# Side-chain replacements in a minibinder against a YjeF C-terminal domain-containing protein

The target was a YjeF C-terminal domain-containing protein from Verrucomicrobiota.

Target sequence: MLRRCKGKRLLTPHPGEMKRLFRDEQQSRGKTATKFCDRFPVTLLLKGSRTIIAERGRLLSYNTTGSPGMATGGMGDVLTGVCAALLGQGLSPYDAARVGAWLCGRAAEIAIFNGNQSERSLLPRDVLHHLGDAFKEL

Starting binder sequence: MDLENMTKDELIALLQEKAREYKRIYDNMDPGDEEAEEALEETMQDIFDIIGEIVKKLQEARQQ

Predicted starting complex, target first:
Amino acid sequence: MLRRCKGKRLLTPHPGEMKRLFRDEQQSRGKTATKFCDRFPVTLLLKGSRTIIAERGRLLSYNTTGSPGMATGGMGDVLTGVCAALLGQGLSPYDAARVGAWLCGRAAEIAIFNGNQSERSLLPRDVLHHLGDAFKEL
Amino acid sequence: MDLENMTKDELIALLQEKAREYKRIYDNMDPGDEEAEEALEETMQDIFDIIGEIVKKLQEARQQ
Repeated sequence: MLRRCKGKRLLTPHPGEMKRLFRDEQQSRGKTATKFCDRFPVTLLLKGSRTIIAERGRLLSYNTTGSPGMATGGMGDVLTGVCAALLGQGLSPYDAARVGAWLCGRAAEIAIFNGNQSERSLLPRDVLHHLGDAFKEL
Repeated sequence: MDLENMTKDELIALLQEKAREYKRIYDNMDPGDEEAEEALEETMQDIFDIIGEIVKKLQEARQQ
């Protein structure tokens, strides 16, 4: 599901949604993100094994936090909601995407390393539970 | 909720409390429980509002 904030153009597709939006399956994810943002005046948060944040005129940003366990139902909604909240507080779409992806990924890592979860048991509510811990590291 | 009057540490504590509330509702709800689903949505919105206020507090601290 794509989410867009009116007046601030941040798109957060997962890989399947991205294929439907932009048929460039022959390129690396980074090249695909760059080409998309060269064509469309938006900030792109391209979900995947390493989330990419892209925007015309900016260097690609690769998110450094997270766990494969985040590939579960509802996790994308957590990410989208966090990013929307950051946009509402006045962060640029680029910064909202970078901070949002980092926070969710870090919360997931904390849930697995310091909590009672594993990559196989991680759920959206575990990420929500540890967002505060991730915030303390900023 | 009156988030503007809370400190960053109070907001982080409230965030953790709301996350626990979300987990309790989710773990105890019956399938198809529309009231529980509504409560989950409200709790998630509270979580996002708290995140926004934490960021606002961080921005304000940098301006002082």

All structures and changes in binding described here were predicted by computation, not measured.

## Round 1: I51K

I51K put a charge into helix 2 of the starting binder, whose contacts were unknown because it had no reliable placement on the target. Of the parent sequence and the variant, the better predicted binder was the parent. The variant could not be placed reliably either, so contacts offered no explanation.

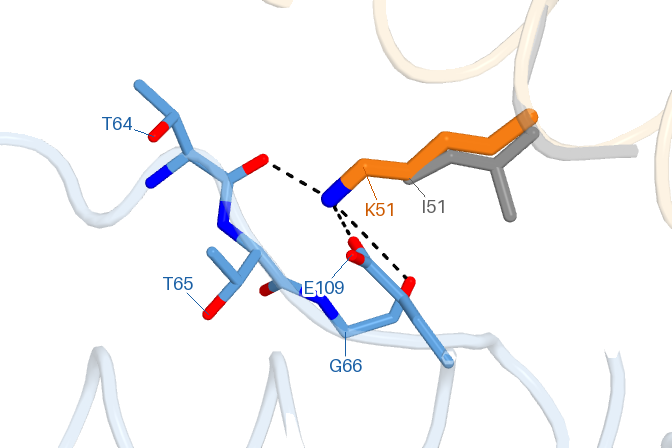
I51K near target T64, T65, G66 and E109, with the old binder laid onto the new pose, the old side chain gray, the new one orange and target residues blue. The close-ups each come from a single predicted structure, whose polar contacts are dashed; only those that persist from model to model count as bonds in the text.

## Round 2: Q16V+F48L

Q16V removed an amide from helix 1 and F48L an aromatic ring from helix 2, neither with known contacts. Set against the parent sequence, the variant was a weaker predicted binder. Its placement remained uncertain, and it was dropped.

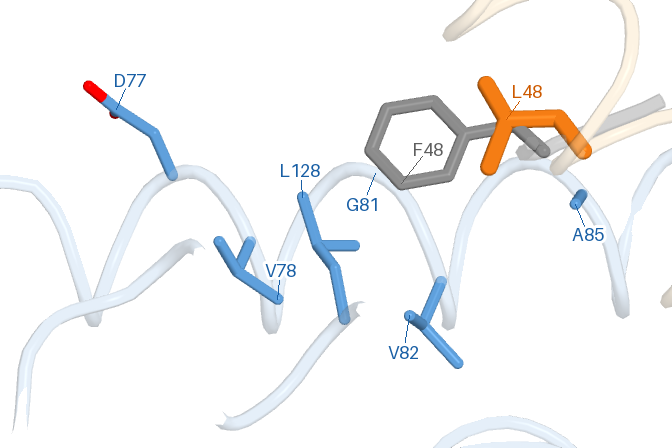
F48L beside target V78, G81, V82 and A85.

## Round 3: I47R+K56S

I47R+K56S added a positive charge at one helix 2 position and removed one at another, both without known partners. Computed affinity decreased relative to the parent sequence. No dependable binding mode emerged to show why.

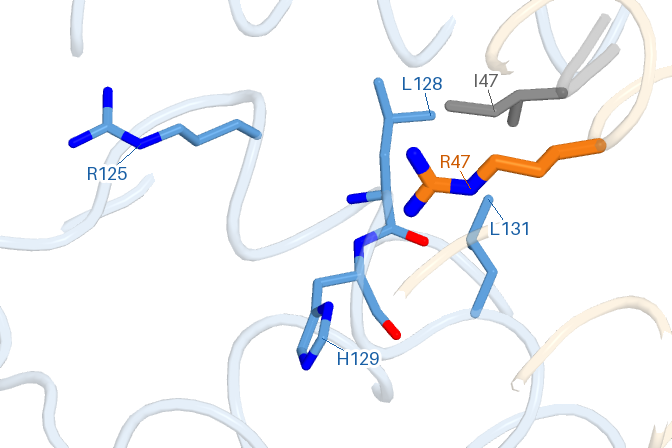
I47R beside target R125, L128, H129 and L131.

## Round 4: E53M

E53M exchanged an acidic helix 2 residue, its contacts unknown, for a nonpolar one. With it, the binder was expected to bind far more tightly, and the variant became the parent sequence. The complex now had a well-defined arrangement, yet M53 only grazed target Q89. So slight a contact did not explain the gain, which may have been indirect.

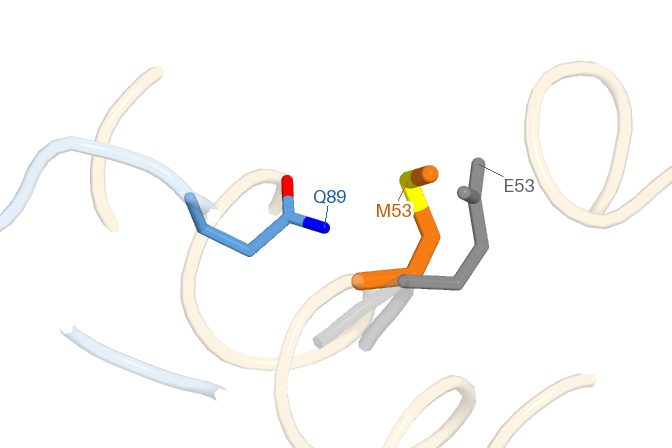
E53M beside target Q89.

## Round 5: V55W

V55W enlarged a helix 2 residue that rested against target L86, L91 and F135. Of the parent sequence and the variant, the better predicted binder was the variant, which was carried forward. W55 met L86, L91 and V99. Binder R20, K23 and I47 gained contact with target H129, R125 and L128, respectively, while binder Q59 left L91. The large indole probably filled this hydrophobic patch more completely.

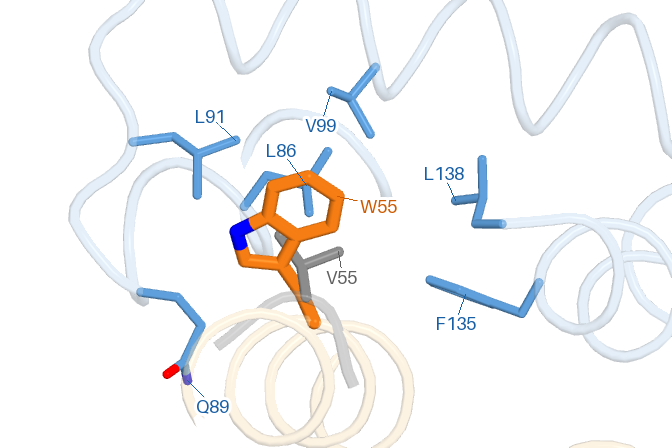
V55W among target L86, L91, V99 and F135.

## Round 6: I51V+L58R

I51V+L58R altered helix 2, where I51 touched target V82 and F135, and L58 touched F135 and L138. Set against the parent sequence, the variant was an equivalent predicted binder and was not kept. V51 retained only F135, R58 lay against L138 and hydrogen-bonded to its backbone, and binder F48 reached target V78. The new contacts may have offset the lost packing.

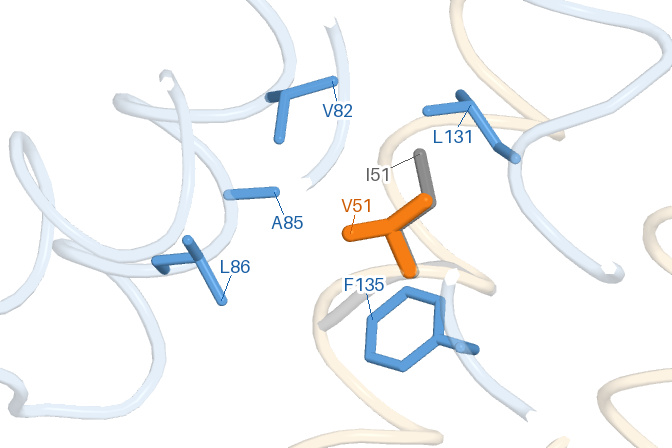
I51V beside target V82, A85 and F135.

## Round 7: D27Y+Q45L

D27Y replaced a helix 1 residue salt-bridged to target R125, and Q45L a helix 2 residue with no lasting target contact. Predicted affinity fell sharply relative to the parent sequence. Y27 lay against R125 and hydrogen-bonded to it, but the salt bridge was gone, and binder R20 lost target H129. Lost charge pairing may have contributed, although tyrosine's bulk or Q45L could also have been responsible.

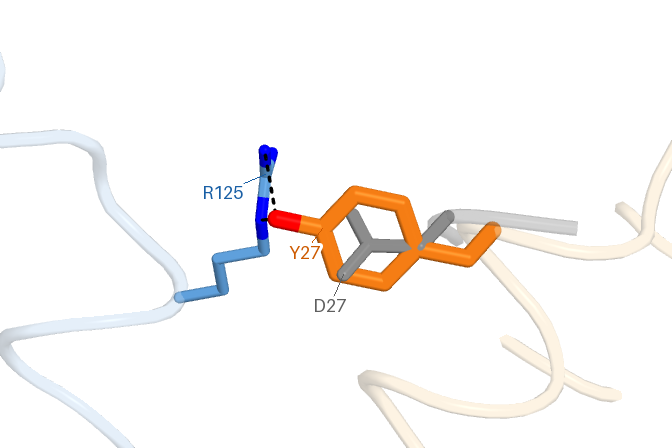
D27Y beside target R125.

## Round 8: A19H+F48M

In helix 1, A19 sat against target L128 and H129, and in helix 2, F48 covered target G81 and V82. With A19H+F48M, the binder was expected to bind far less tightly than the parent sequence. It no longer had a reliable placement. Histidine may have crowded a space suited to alanine, or methionine may have covered the surface over G81 less well than a flat ring.

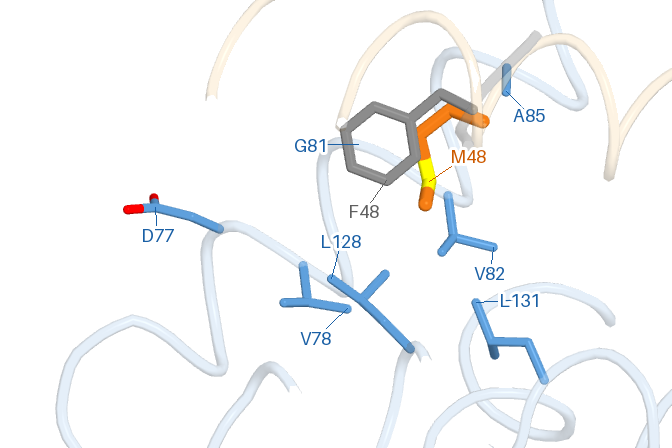
F48M beside target V78, G81, V82 and A85.

## Round 9: Q16R+K23E

Q16R+K23E altered helix 1, where Q16 hydrogen-bonded to target D133 and K23 lay against the similarly charged target R125. Of the two sequences, the variant was the better predicted binder, and it became the parent sequence.

R16 formed a salt bridge with D133 and both packed against and hydrogen-bonded to target H129, although it approached the positive target K136. E23 formed a salt bridge with R125. Binder I51 gained target A85, while binder Y22 and Y26 lost their packing against R125. Better charge matching was the likely cause, but neither replacement was tested alone.

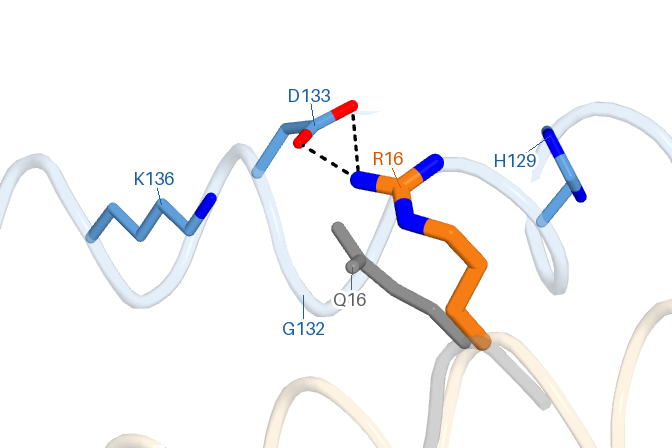
Q16R beside target H129, G132, D133 and K136.

## Round 10: M44L+I51V

M44L+I51V changed helix 2, where M44 touched target L128 and I51 touched target V82, A85 and F135. Set against the parent sequence, the variant was a stronger predicted binder and was adopted. L44 kept L128 and V51 kept only F135, while binder Y22 regained target R125 and binder F48 reached target V78. The shorter side chains may have let their neighbours settle closer. Round 6 had paired I51V with another replacement in another parent, so its own effect remained unresolved.

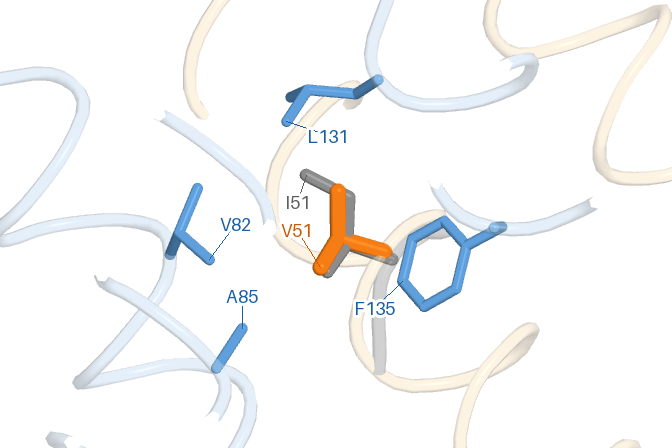
I51V beside target V82, A85, L131 and F135.

## Round 11: L15Q+A19W

L15Q+A19W changed helix 1, where L15 contacted target L131 and A19 contacted target L128 and H129. Computed affinity decreased greatly relative to the parent sequence, and the binding mode became uncertain. Glutamine may have suited the nonpolar L131 poorly. A shortage of room at position 19 would also fit this round and round 8, though neither isolated it.

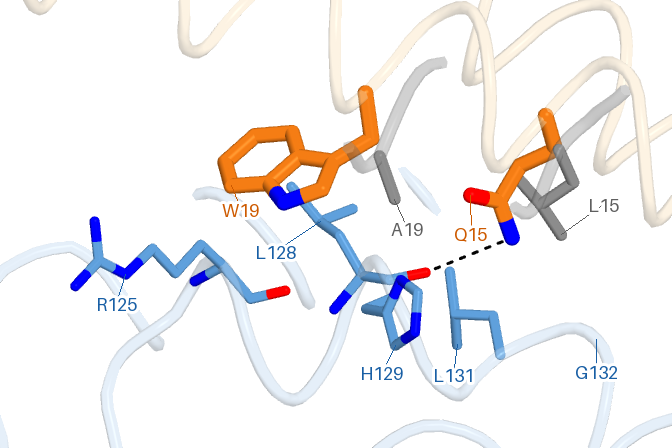
L15Q+A19W beside target L128, H129, L131 and G132.

## Round 12: E23V+F48E

Binder E23 was salt-bridged to target R125, and F48 lay across target V78, G81 and V82. With E23V+F48E, the binder was expected to bind much less tightly than the parent sequence. No trustworthy placement remained. Putting a carboxylate against a nonpolar surface was a plausible cause, although the charge at position 23 was lost at the same time.

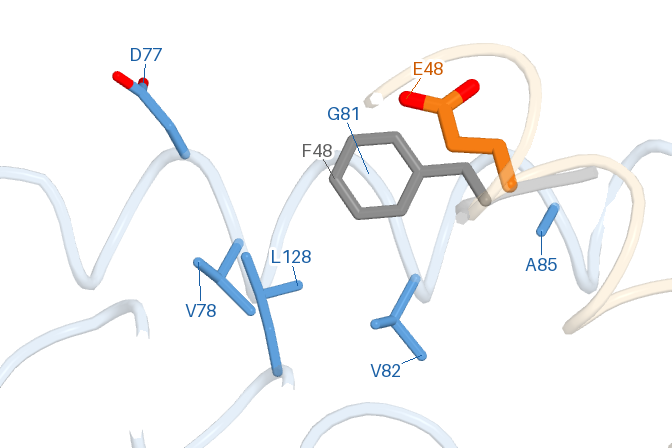
F48E beside target D77, V78, G81 and V82.

## Round 13: Y26E+I54T

Y26E replaced a helix 1 residue that only brushed target R125, and I54T a helix 2 residue resting on target F135. Of the parent sequence and the variant, the better predicted binder was the variant, which was carried forward.

E26 formed a salt bridge with R125, and T54 still touched F135. Binder I12 and L15 gained F135, and R16 hydrogen-bonded to the backbone of target H129 and no longer lay near target K136. Binder A19 lost target L128, and binder L58 lost F135. The added charge pair, the repacking around F135, or both may have accounted for the gain.

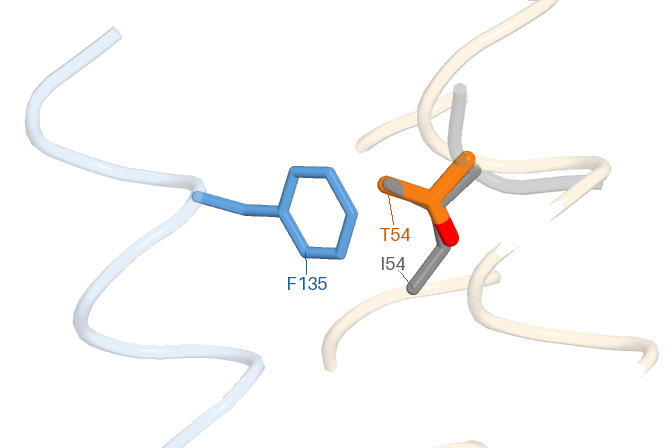
I54T beside target F135.

## Round 14: L15F

L15F enlarged a helix 1 residue that touched target L131 and F135. Set against the parent sequence, the variant was an equivalent predicted binder and was not retained. F15 kept those contacts and added target G132, while binder A19 and V51 picked up target L128 and V82, respectively.

However, binder R16 and E23 lost their hydrogen bonds to target H129, E23 approached the acidic target D126, and binder K56 left target Q89. Extra packing apparently balanced these losses.

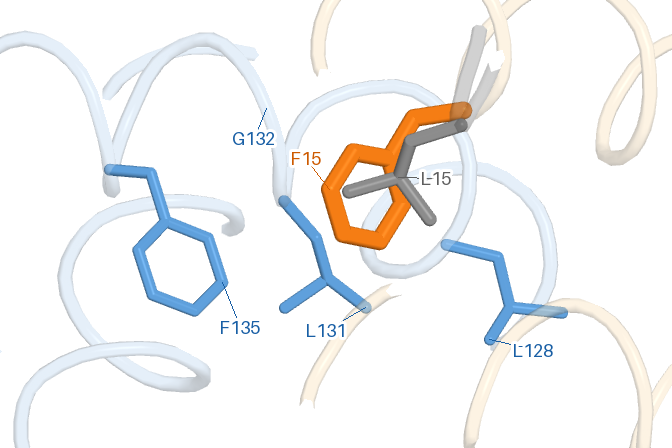
L15F beside target L128, L131, G132 and F135.

## Round 15: R16W+E23R

R16W+E23R altered helix 1, where R16 engaged target H129 and D133, and E23 now lay against target R125 and hydrogen-bonded to H129. Predicted affinity roughly matched that of the parent sequence, which was kept. W16 spread over target G132, D133 and K136, hydrogen-bonding to D133, and binder L15 gained G132. R23 lay against the positive R125 but formed a salt bridge with target D126. Alternative partners seemed to compensate for those lost.

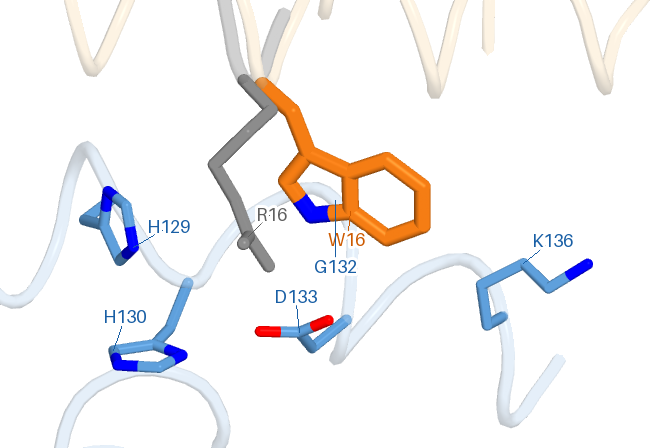
R16W beside target H129, G132, D133 and K136.

## Round 16: E23K+W55Y

Binder E23 contacted target R125 and H129, and W55 occupied the patch of target L86, L91, V99 and F135. With E23K+W55Y, the binder was expected to bind about as tightly, and the parent sequence stayed. K23 lay against R125 despite the like charge and lost the H129 hydrogen bond. Y55 kept the whole patch and added target L138, while binder A19 regained target L128. Tyrosine appeared to be a workable substitute for tryptophan.

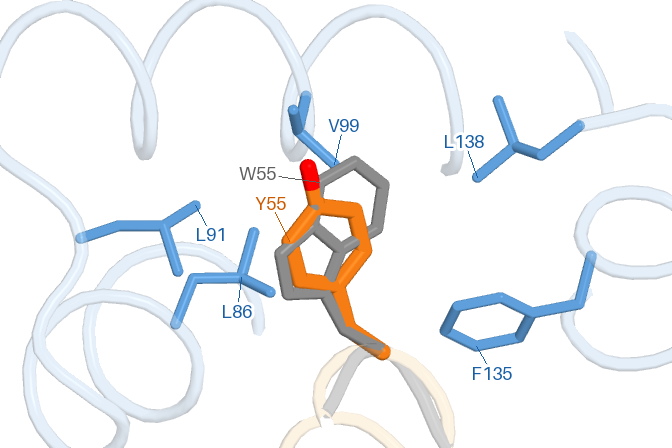
W55Y among target L86, L91, V99, F135 and L138.

## Round 17: E23L+D27Q

E23L+D27Q neutralized helix 1 residues E23, which touched target R125 and H129, and D27, which was salt-bridged to R125. Of the parent sequence and the variant, neither was the better predicted binder, so the parent was kept. L23 still lay against R125, while Q27 made no persistent contact. The D27 salt bridge thus seemed dispensable here, perhaps because binder E26, absent in round 7, could pair with R125.

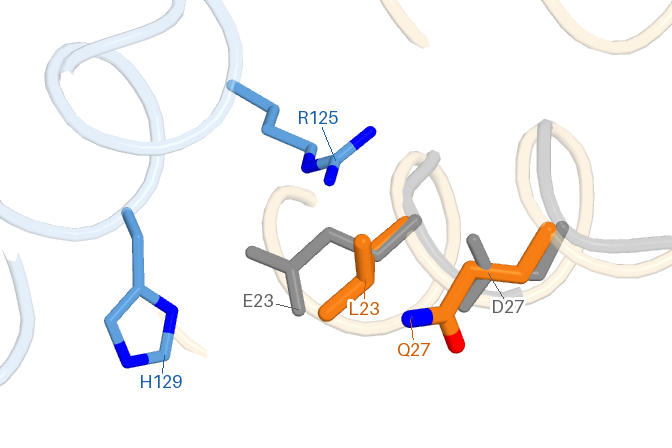
E23L+D27Q beside target R125 and H129.

## The resulting design: Q16R+K23E+Y26E+M44L+I51V+E53M+I54T+V55W

The best design came from round 13 and also carried the replacements from rounds 4, 5, 9 and 10. It was predicted to bind far better than the starting binder, through a confidently modelled interface.

Final sequence: MDLENMTKDELIALLREKAREYERIEDNMDPGDEEAEEALEETLQDIFDIVGMTWKKLQEARQQ

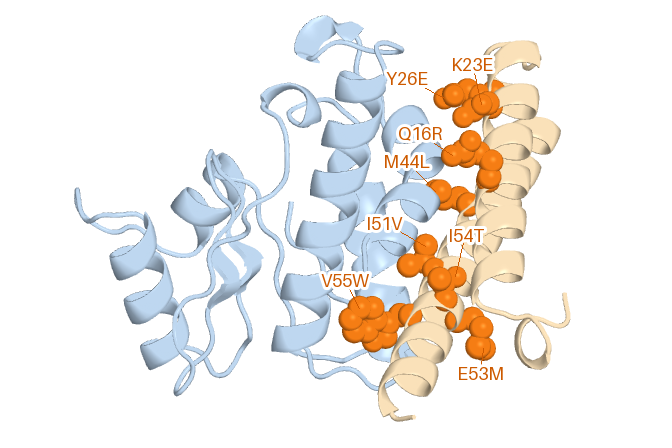
The whole final complex, with the target pale blue, the binder pale orange and side chains that differ from the start as orange spheres.

On binder helix 2, the predictions favored a largely nonpolar face: phenylalanine at 48 over target V78, G81 and V82, and a large aromatic at 55 against target L86, L91, V99 and F135. Aliphatic L44 and I47 covered target L128, and the small V51 and T54 sufficed against F135. Binder L58 and R62 met target L138 through packing and a hydrogen bond to its backbone. Methionine was strongly favored over glutamate at 53, for reasons the contacts did not reveal.

On helix 1, they favored hydrophobic residues at 12 and 15 near target F135, a hydrogen-bond donor at 16 for target D133, and acidic side chains around 26 and 27 for target R125, against which binder Y22 also packed. Position 23 accepted varied chemistry.

The changes to avoid, each seen only in paired replacements, were a bulky residue at 19, a polar one at 15, loss of the ring at 48, and D27Y together with Q45L.